This site sets a mixed chemical problem. The target, a DUF2513 domain-containing protein from Parasutterella, offers a greasy groove between helices, lined by its Ile7, Leu11, Tyr23 and Ile56. Beside it lies a loop containing Pro31, Asp32 and Ser33. Charges surround both: acidic Asp32, Glu37 and Glu48, and basic Lys14 and Arg105. A binder has to bury oily side chains while giving those charges suitable partners.

Target sequence: MKMDWKIIRGLLEKFEDESISDYLSTVGALPDSVQLENFDTRENLKSEAKAQEKLIFGHLLLCLDGEFVEGLQIKTGTNFDYSYGLCSPRLTLRGHELLEKLKNRTVWEKVKSGAASLGVPLTVETISAIATKVINDL

The binder is a nanobody, numbered here simply by position along its chain. In the starting design, CDR2 does much of the work: Ile54 sits in the groove, Phe57 lies against Pro31, Glu48 and Ala49, and Asp53 pairs with Lys14.

Starting binder sequence: QVQLQESGGGLVQAGGSLRLSCAASGNISGITFMGWYRQAPGKEREFVAGIDDIRTFYADSVKGRFTISRDNAKNTVYLQMNSLKPEDTAVYYCAASLDSRKKKYWGQGTQVTVSS

Here is the predicted structure of the unmutated complex.
Amino acid sequence: MKMDWKIIRGLLEKFEDESISDYLSTVGALPDSVQLENFDTRENLKSEAKAQEKLIFGHLLLCLDGEFVEGLQIKTGTNFDYSYGLCSPRLTLRGHELLEKLKNRTVWEKVKSGAASLGVPLTVETISAIATKVINDL
Amino acid sequence: QVQLQESGGGLVQAGGSLRLSCAASGNISGITFMGWYRQAPGKEREFVAGIDDIRTFYADSVKGRFTISRDNAKNTVYLQMNSLKPEDTAVYYCAASLDSRKKKYWGQGTQVTVSS
Repeated sequence: MKMDWKIIRGLLEKFEDESISDYLSTVGALPDSVQLENFDTRENLKSEAKAQEKLIFGHLLLCLDGEFVEGLQIKTGTNFDYSYGLCSPRLTLRGHELLEKLKNRTVWEKVKSGAASLGVPLTVETISAIATKVINDL
Repeated sequence: QVQLQESGGGLVQAGGSLRLSCAASGNISGITFMGWYRQAPGKEREFVAGIDDIRTFYADSVKGRFTISRDNAKNTVYLQMNSLKPEDTAVYYCAASLDSRKKKYWGQGTQVTVSS
């Protein structure tokens, strides 16, 4: 699984605005708006929805590993079957700090270009270091 | 009423790239899904790519070549089309859904023509 910082940002936002419970109830299923498609299209999109479920829960596990969120438990079953529990889901302080760097478009674009110029990968550590420099140079 | 305005279509050589944009305006507060469909002459309209809050969906024929993205602040979706092929030639339509159990709203379409 490749880490996608856009997915991380979106998930952190759903913890921040308290919509994560509603969102997770739909993960793994087609959006209802595409259920009007013909049978073959719906079946192809069901496979895509399962792939997206794997990406979403994979990134939630990364958010838990990084201690960016709490109040979420995930169990991974056979063939990437996911079950989860929510109890007062929220961002941690670390999660709020990371989200501020990811959601400020000006800072985030400069962080991405700065990492590319330096030839370094985007990690929590490099994002933080580059974002600090970007903010100090404002 | 939701209004969708597409832009970015045109003529391009095979192997080239185009970026389509679709801006949503009007009563947009309930939009849960936006996406792109295409219709070649004499064929049915087919799904290309779609996006909800976080998830992206792609038809098999475009996966790996096309990328959908969304700017929530502008209520705009983009379709980056790379490695274009003549079979990608079609009118591309933006669609939006406000309620998952209701019909889609459609843009007027933008022509994409890929020459060999």

Structures and binding effects alike are computed by a model, not measured in a laboratory. Each step changes the best design so far, and its mutations are kept only if binding is predicted to improve. Try to answer each question before reading on.

## Step 1: positions 97 and 99

Are Ser97→Phe and Asp99→Arg, both in CDR3, tolerated together without loss of affinity?

Yes, and predicted affinity even improves, so both mutations are carried forward. In the starting design, Ser97 only grazes the target's Ser33, and Asp99 has no lasting partner. Phe97 now lies against the target's Asp32, Ser33 and Leu36, while Arg99 forms a salt bridge with Asp32. The likely reason is that a large aromatic ring adds buried surface and a positive charge suits an acidic neighbor. The two arrive together, so their shares can't be separated here.

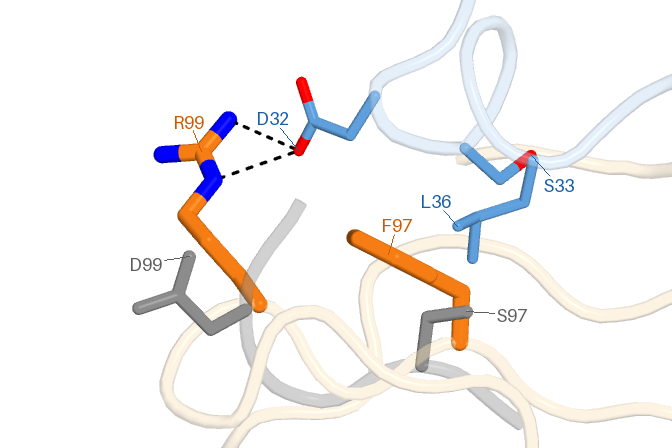
Close-up of Ser97→Phe and Asp99→Arg near the target's Asp32, Ser33 and Leu36, with the old side chains gray, the new ones orange and the target's residues blue. These views use one predicted model apiece and draw its polar contacts as dashes; some don't hold up in repeat predictions, and the text doesn't count them.

## Step 2: position 57

Can you tell me whether the Phe57→Gln variant, changed in CDR2, is better, worse, or the same as the best design so far for binding the target?

Far worse, by prediction, and Phe57 stays. Before the mutation, its ring packs against the target's Pro31, Leu45, Glu48 and Ala49. With Gln57 the model gives no placement reliable enough to read contacts from. Glutamine is polar and lacks the ring, so it probably makes a poor substitute on this largely greasy patch.

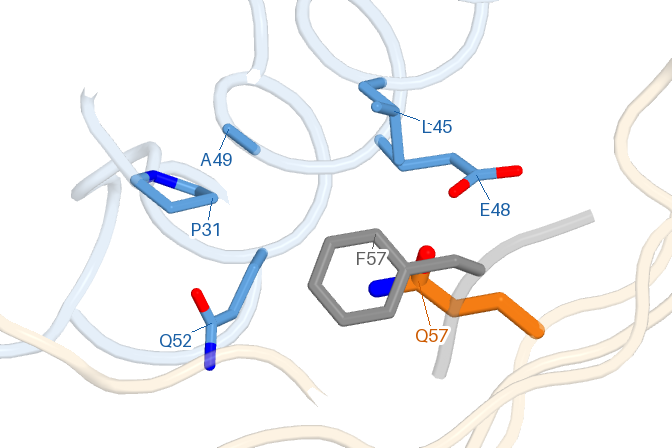
Close-up of Phe57→Gln with the target's Pro31, Leu45, Glu48, Ala49 and Gln52.

## Step 3: positions 54 and 97

How does binding shift, if at all, when Ile54→Met in CDR2 is combined with Phe97→Ser in CDR3?

It is predicted to shift downward, and neither mutation is kept. Ile54 had filled the groove formed by the target's Gly10, Leu11, Lys14, Tyr23 and Ile56, and Phe97 had covered Asp32, Ser33 and Leu36. The variant's modelled position is too uncertain to show what replaces those contacts. Serine is small and polar, so losing the ring at 97 plausibly hurts, but this pair can't show whether methionine at 54 does too.

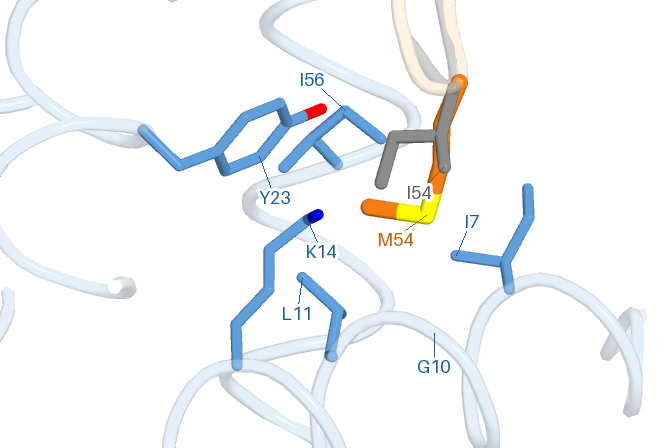
Close-up of Ile54→Met with the target's Ile7, Gly10, Leu11, Lys14, Tyr23 and Ile56.

## Step 4: positions 33 and 97

How would you rate Phe33→Tyr in CDR1 together with Phe97→Leu in CDR3: positive, negative, or null for affinity?

Negative, most likely, so both phenylalanines remain. In the best design so far, Phe33 packs against the target's Pro31, and Phe97 against Asp32, Ser33 and Leu36. The model can't place this variant dependably. Tyrosine adds a polar hydroxyl and leucine gives up an aromatic ring; either change could be the costly one, and the pair doesn't say which.

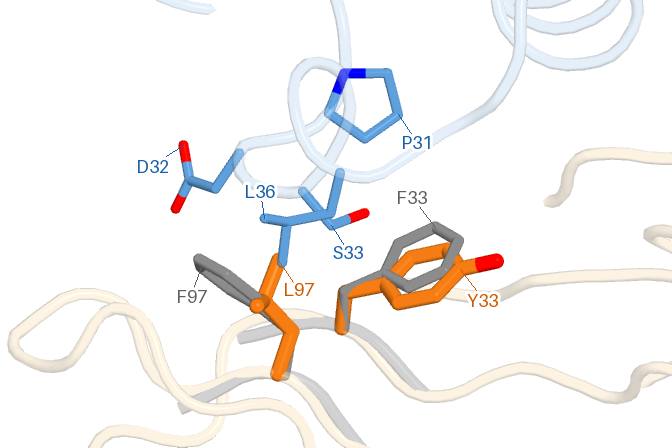
Close-up of Phe33→Tyr and Phe97→Leu, the variant laid onto the earlier design's pose, with the target's Pro31, Asp32, Ser33 and Leu36.

## Step 5: positions 52 and 57

Are Asp52→Asn and Phe57→Ile, both in CDR2, expected to be affinity-enhancing or affinity-reducing as a pair?

They are expected to be strongly reducing, and the best design so far is unchanged. Asp52 makes only a light contact with the target's Pro31, whereas Phe57 covers Pro31, Leu45, Glu48 and Ala49. No trustworthy arrangement emerges for the variant. Isoleucine is greasy but smaller than phenylalanine and not aromatic, which may leave the patch less well covered. Asparagine's part in the loss stays unknown.

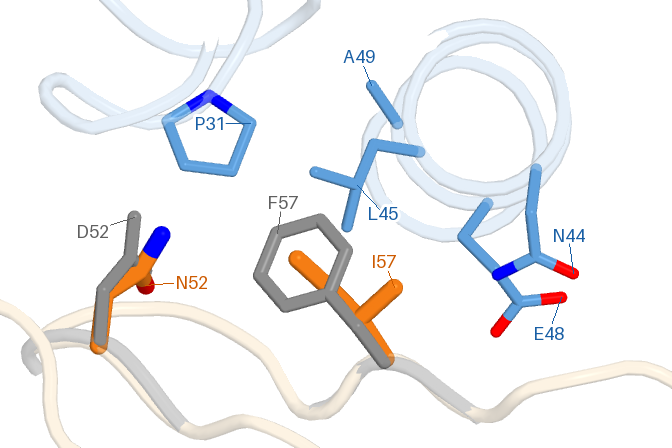
Close-up of Asp52→Asn and Phe57→Ile, the variant laid onto the earlier design's pose, with the target's Pro31, Asn44, Leu45, Glu48 and Ala49.

## Step 6: positions 32 and 104

Can the binder accept Thr32→Ser in CDR1 and Lys104→Arg in CDR3 without losing affinity?

Yes, and affinity is predicted to improve; both mutations join the best design so far. Ser32 keeps the hydrogen bond that Thr32 made to the target's Asp32. Arg104 keeps lysine's packing on Leu36 and its salt bridge with Glu37, and adds a hydrogen bond to the backbone of Leu36. Arginine can form more hydrogen bonds than lysine, which may explain the gain, though the pair doesn't isolate it. One backbone hydrogen bond, from the binder's Asp60 to the target's Asn44, is lost.

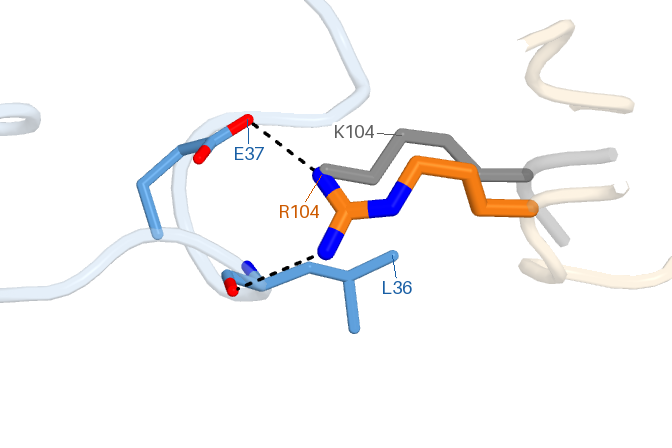
Close-up of Lys104→Arg with the target's Leu36 and Glu37.

## Step 7: positions 32 and 99

Is the variant with Ser32→Asp in CDR1 and Arg99→Asp in CDR3 better, worse, or the same as the best design so far for binding the target?

Far worse, the model predicts, and both mutations are dropped. Ser32 had a hydrogen bond to the target's Asp32, and Arg99 a salt bridge with it. Neither new aspartate keeps a steady contact. The simplest inference is charge: two acids now replace two good partners for an acidic residue. Small packing gains by CDR2 don't make up for this.

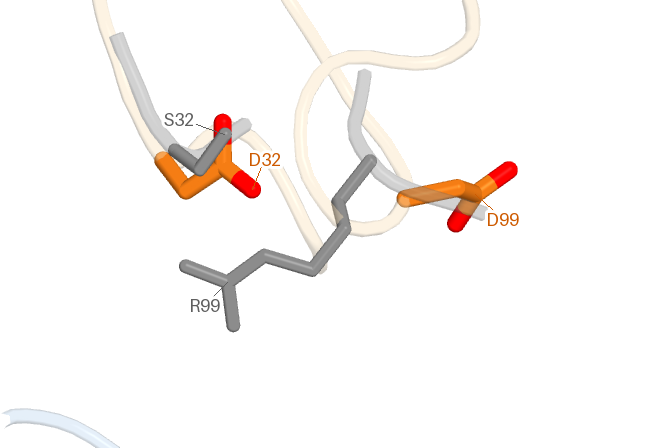
Close-up of Ser32→Asp and Arg99→Asp, the old binder laid onto the new pose, with no target residue close enough to be drawn.

## Step 8: positions 58 and 104

How does binding shift, if at all, with Tyr58→Lys in CDR2 and Arg104→His in CDR3?

It shifts downward, by prediction, so Tyr58 and Arg104 stay. Lys58 keeps the backbone hydrogen bond to the target's Glu48 and gains one to Asn44. His104 still packs on Leu36, but it loses both arginine's hydrogen bond to that residue's backbone and its salt bridge with Glu37. Histidine is shorter and usually uncharged near neutral pH, so it is a weaker match for an acid. That probably contributes, though the effect of Lys58 isn't isolated.

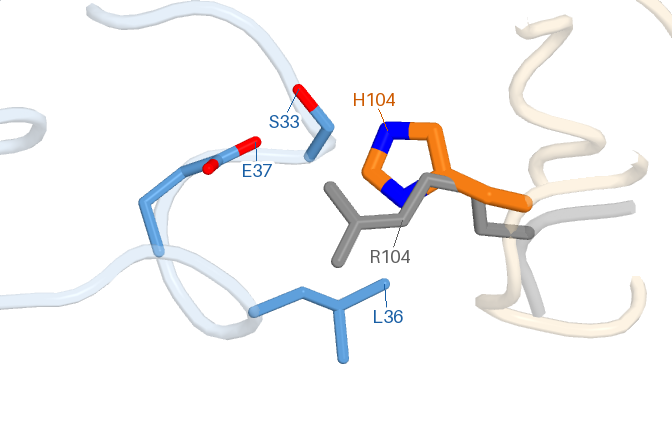
Close-up of Arg104→His with the target's Ser33, Leu36 and Glu37.

## Step 9: position 52

How would you rate Asp52→Glu, in CDR2: positive, negative, or null for affinity?

Positive, most likely, and Glu52 enters the best design so far. Asp52 had only lightly touched the target's Pro31. Glu52 packs on Pro31 and forms a hydrogen bond to the backbone of Asp32. Its charge is the same but its side chain is longer, and that extra reach is the likely benefit. It comes with a drawback, since Glu52 also sits near the like charge of Asp32.

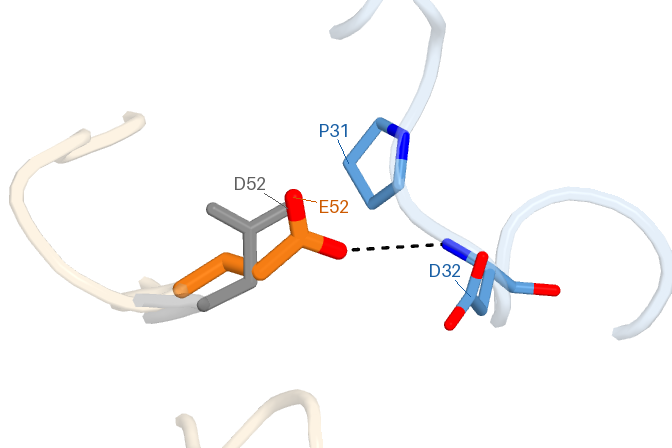
Close-up of Asp52→Glu with the target's Pro31 and Asp32.

## Step 10: position 33

Is Phe33→Ser, in CDR1, expected to be affinity-enhancing or affinity-reducing?

It is expected to be reducing, and Phe33 is retained. Phe33 packs on the target's Pro31; Ser33 of the binder manages only a faint contact with the target's own Ser33. Replacing a large, greasy side chain with a small, polar one likely gives up useful buried surface.

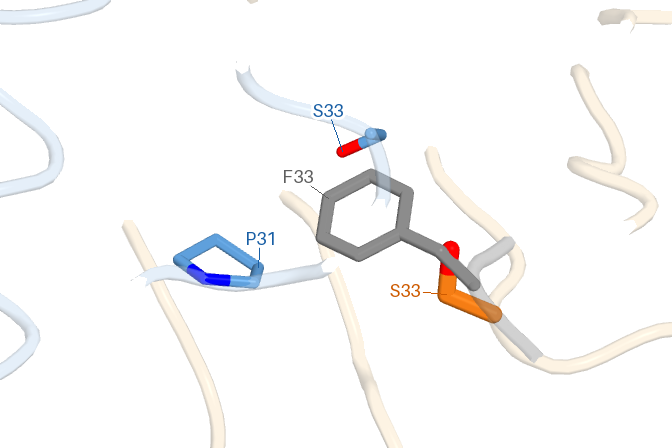
Close-up of Phe33→Ser with the target's Pro31 and Ser33.

## Step 11: position 103

Does the binder tolerate Lys103→Arg, in CDR3, without loss of affinity?

Yes, it is tolerated, with predicted affinity about unchanged. With no gain, the mutation isn't carried forward. Neither lysine nor arginine holds a steady contact with the target here, and both are positively charged, so a near-neutral result is unsurprising.

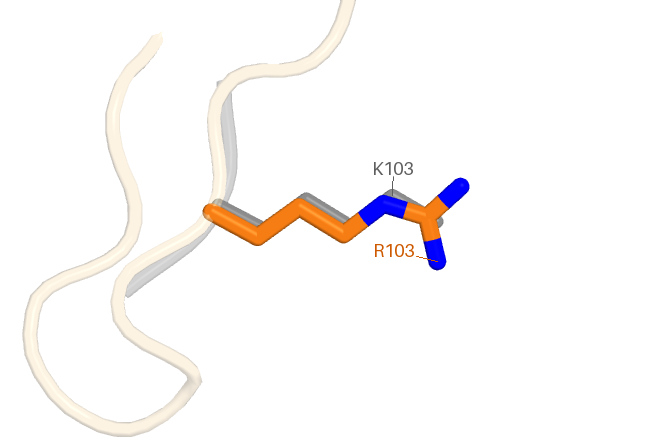
Close-up of Lys103→Arg, with no target residue close enough to be drawn.

## Step 12: positions 33 and 101

Is the variant with Phe33→Leu in CDR1 and Arg101→Glu in CDR3 better, worse, or the same as the best design so far for binding the target?

About the same, by prediction, so the best design so far stands. Phe33 packs on the target's Pro31, while Leu33 packs on Ser33 instead. Position 101 has no steady target contact before or after, even though its charge reverses. Leucine is also greasy, which may let it stand in for phenylalanine, but two small opposing effects could be hidden in the pair.

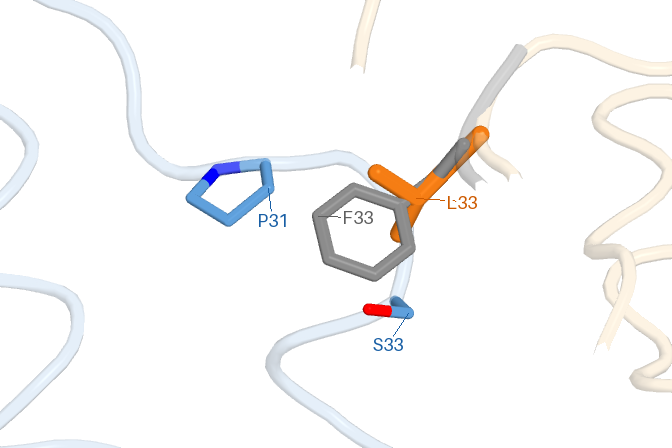
Close-up of Phe33→Leu with the target's Pro31 and Ser33.

## Step 13: position 56

How does binding shift, if at all, with Thr56→Lys in CDR2?

It is predicted to shift sharply downward, and Thr56 stays. Yet the backbone hydrogen bond from position 56 to the target's Gln52 survives. Nearby, the binder's Arg55 loses its hydrogen bond to the backbone of Val27, and the binder's Asp60 comes close to the like charge of Glu48. These changes may contribute, but they don't fully explain so large a drop.

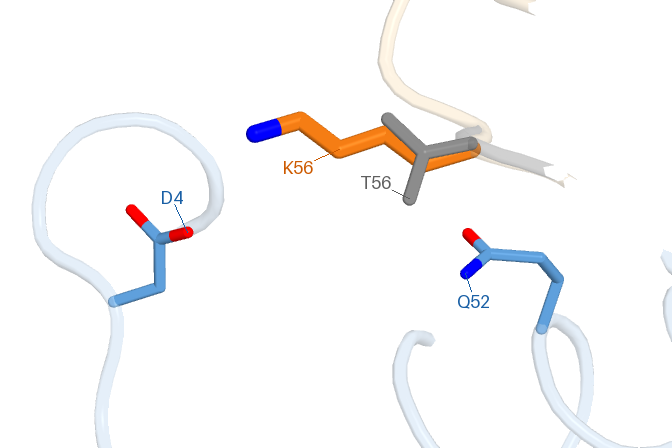
Close-up of Thr56→Lys with the target's Asp4 and Gln52.

## Step 14: position 97

How would you rate Phe97→Ser, in CDR3, on its own: positive, negative, or null for affinity?

Strongly negative, most likely, so Phe97 remains. Its packing on the target's Asp32, Ser33 and Leu36 shrinks to slight contact with Ser33 and Leu36. The binder's Ser32 and Arg99 also lose their bonds to Asp32, although Phe33 gains packing on Ser33. Serine is too small and polar to replace the ring's greasy surface, and the neighboring losses suggest that Phe97 helps keep this region in place.

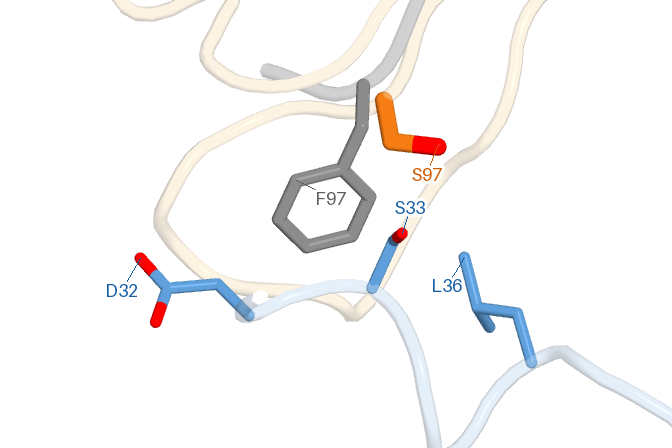
Close-up of Phe97→Ser with the target's Asp32, Ser33 and Leu36.

## Step 15: positions 53 and 97

Are Asp53→Gln in CDR2 and Phe97→Lys in CDR3 expected to be affinity-enhancing or affinity-reducing together?

They are expected to be strongly reducing, and neither is kept. Asp53 had a salt bridge with the target's Lys14, and Phe97 its packing on Asp32, Ser33 and Leu36. The variant's pose can't be relied on for new contacts. Neutral glutamine can't form a salt bridge, and lysine lacks an aromatic ring, so both changes could plausibly cost affinity; their shares are unresolved.

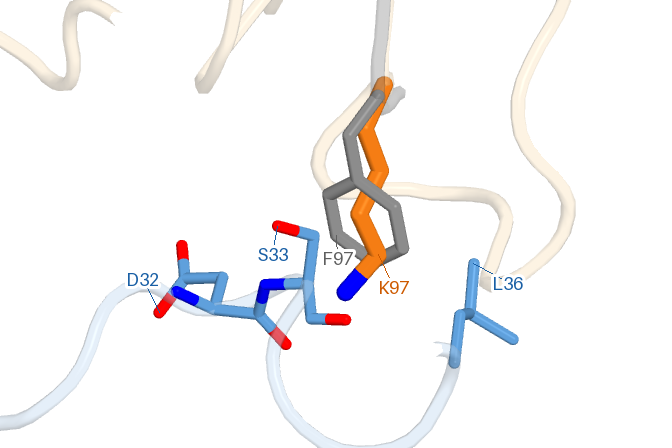
Close-up of Phe97→Lys, the variant laid onto the earlier design's pose, with the target's Asp32, Ser33 and Leu36.

## Step 16: positions 57 and 97

Are Phe57→Met in CDR2 and Phe97→Thr in CDR3 tolerated together without loss of affinity?

No, a large loss of affinity is predicted, and both phenylalanines stay. Phe57 covers the target's Pro31, Leu45, Glu48 and Ala49, and Phe97 covers Asp32, Ser33 and Leu36. The model finds no dependable placement for the pair. Two aromatic rings disappear at once, a likely reason for the loss, but the result can't be divided between them.

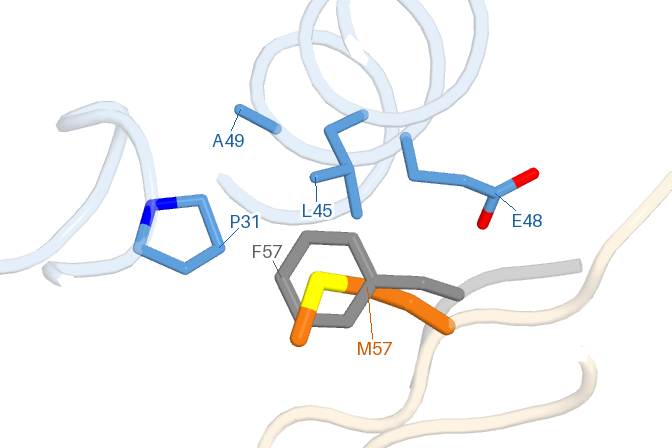
Close-up of Phe57→Met with the target's Pro31, Leu45, Glu48 and Ala49.

## The best design overall

The best design overall is the one reached at step 9. It carries Thr32→Ser, Asp52→Glu, Ser97→Phe, Asp99→Arg and Lys104→Arg, and is predicted to bind far better than the starting design.

Final binder sequence: QVQLQESGGGLVQAGGSLRLSCAASGNISGISFMGWYRQAPGKEREFVAGIEDIRTFYADSVKGRFTISRDNAKNTVYLQMNSLKPEDTAVYYCAAFLRSRKKRYWGQGTQVTVSS

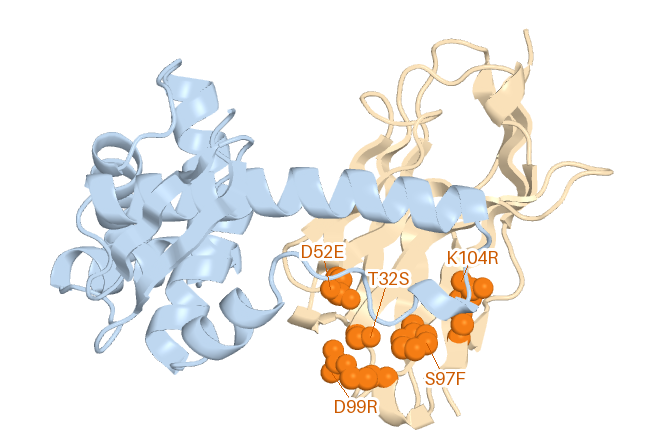
The whole final complex, with the target pale blue, the binder pale orange and the side chains that differ from the start shown as orange spheres.

## What this target wants from a binder

The predictions favor large, greasy side chains at a few key positions. Phenylalanine at 97, over the target's Asp32, Ser33 and Leu36, has the broadest support: serine alone is far worse, and every pair that replaces it loses. Phenylalanine at 57 is also favored. Glutamine alone is far worse there, while isoleucine and methionine fail only in pairs. Position 33 wants a greasy residue; serine is worse, leucine looks acceptable in a pair, and tyrosine is unresolved. Ile54 fills the groove, but methionine there was never tested alone.

Charges should match their neighbors. Arginine at 99 and 104 faces the target's Asp32 and Glu37, and Asp53 faces Lys14, though no single mutation isolates these preferences. Serine at 32 keeps a hydrogen bond to Asp32. Glutamate at 52 is favored on its own evidence, despite lying near that same acid, so like charge is a warning rather than an absolute bar.

The predictions advise against small or polar replacements at 57 and 97, paired aspartates at 32 and 99, and lysine at 56. Position 103 accepts lysine or arginine about equally, so it offers little to gain from that swap.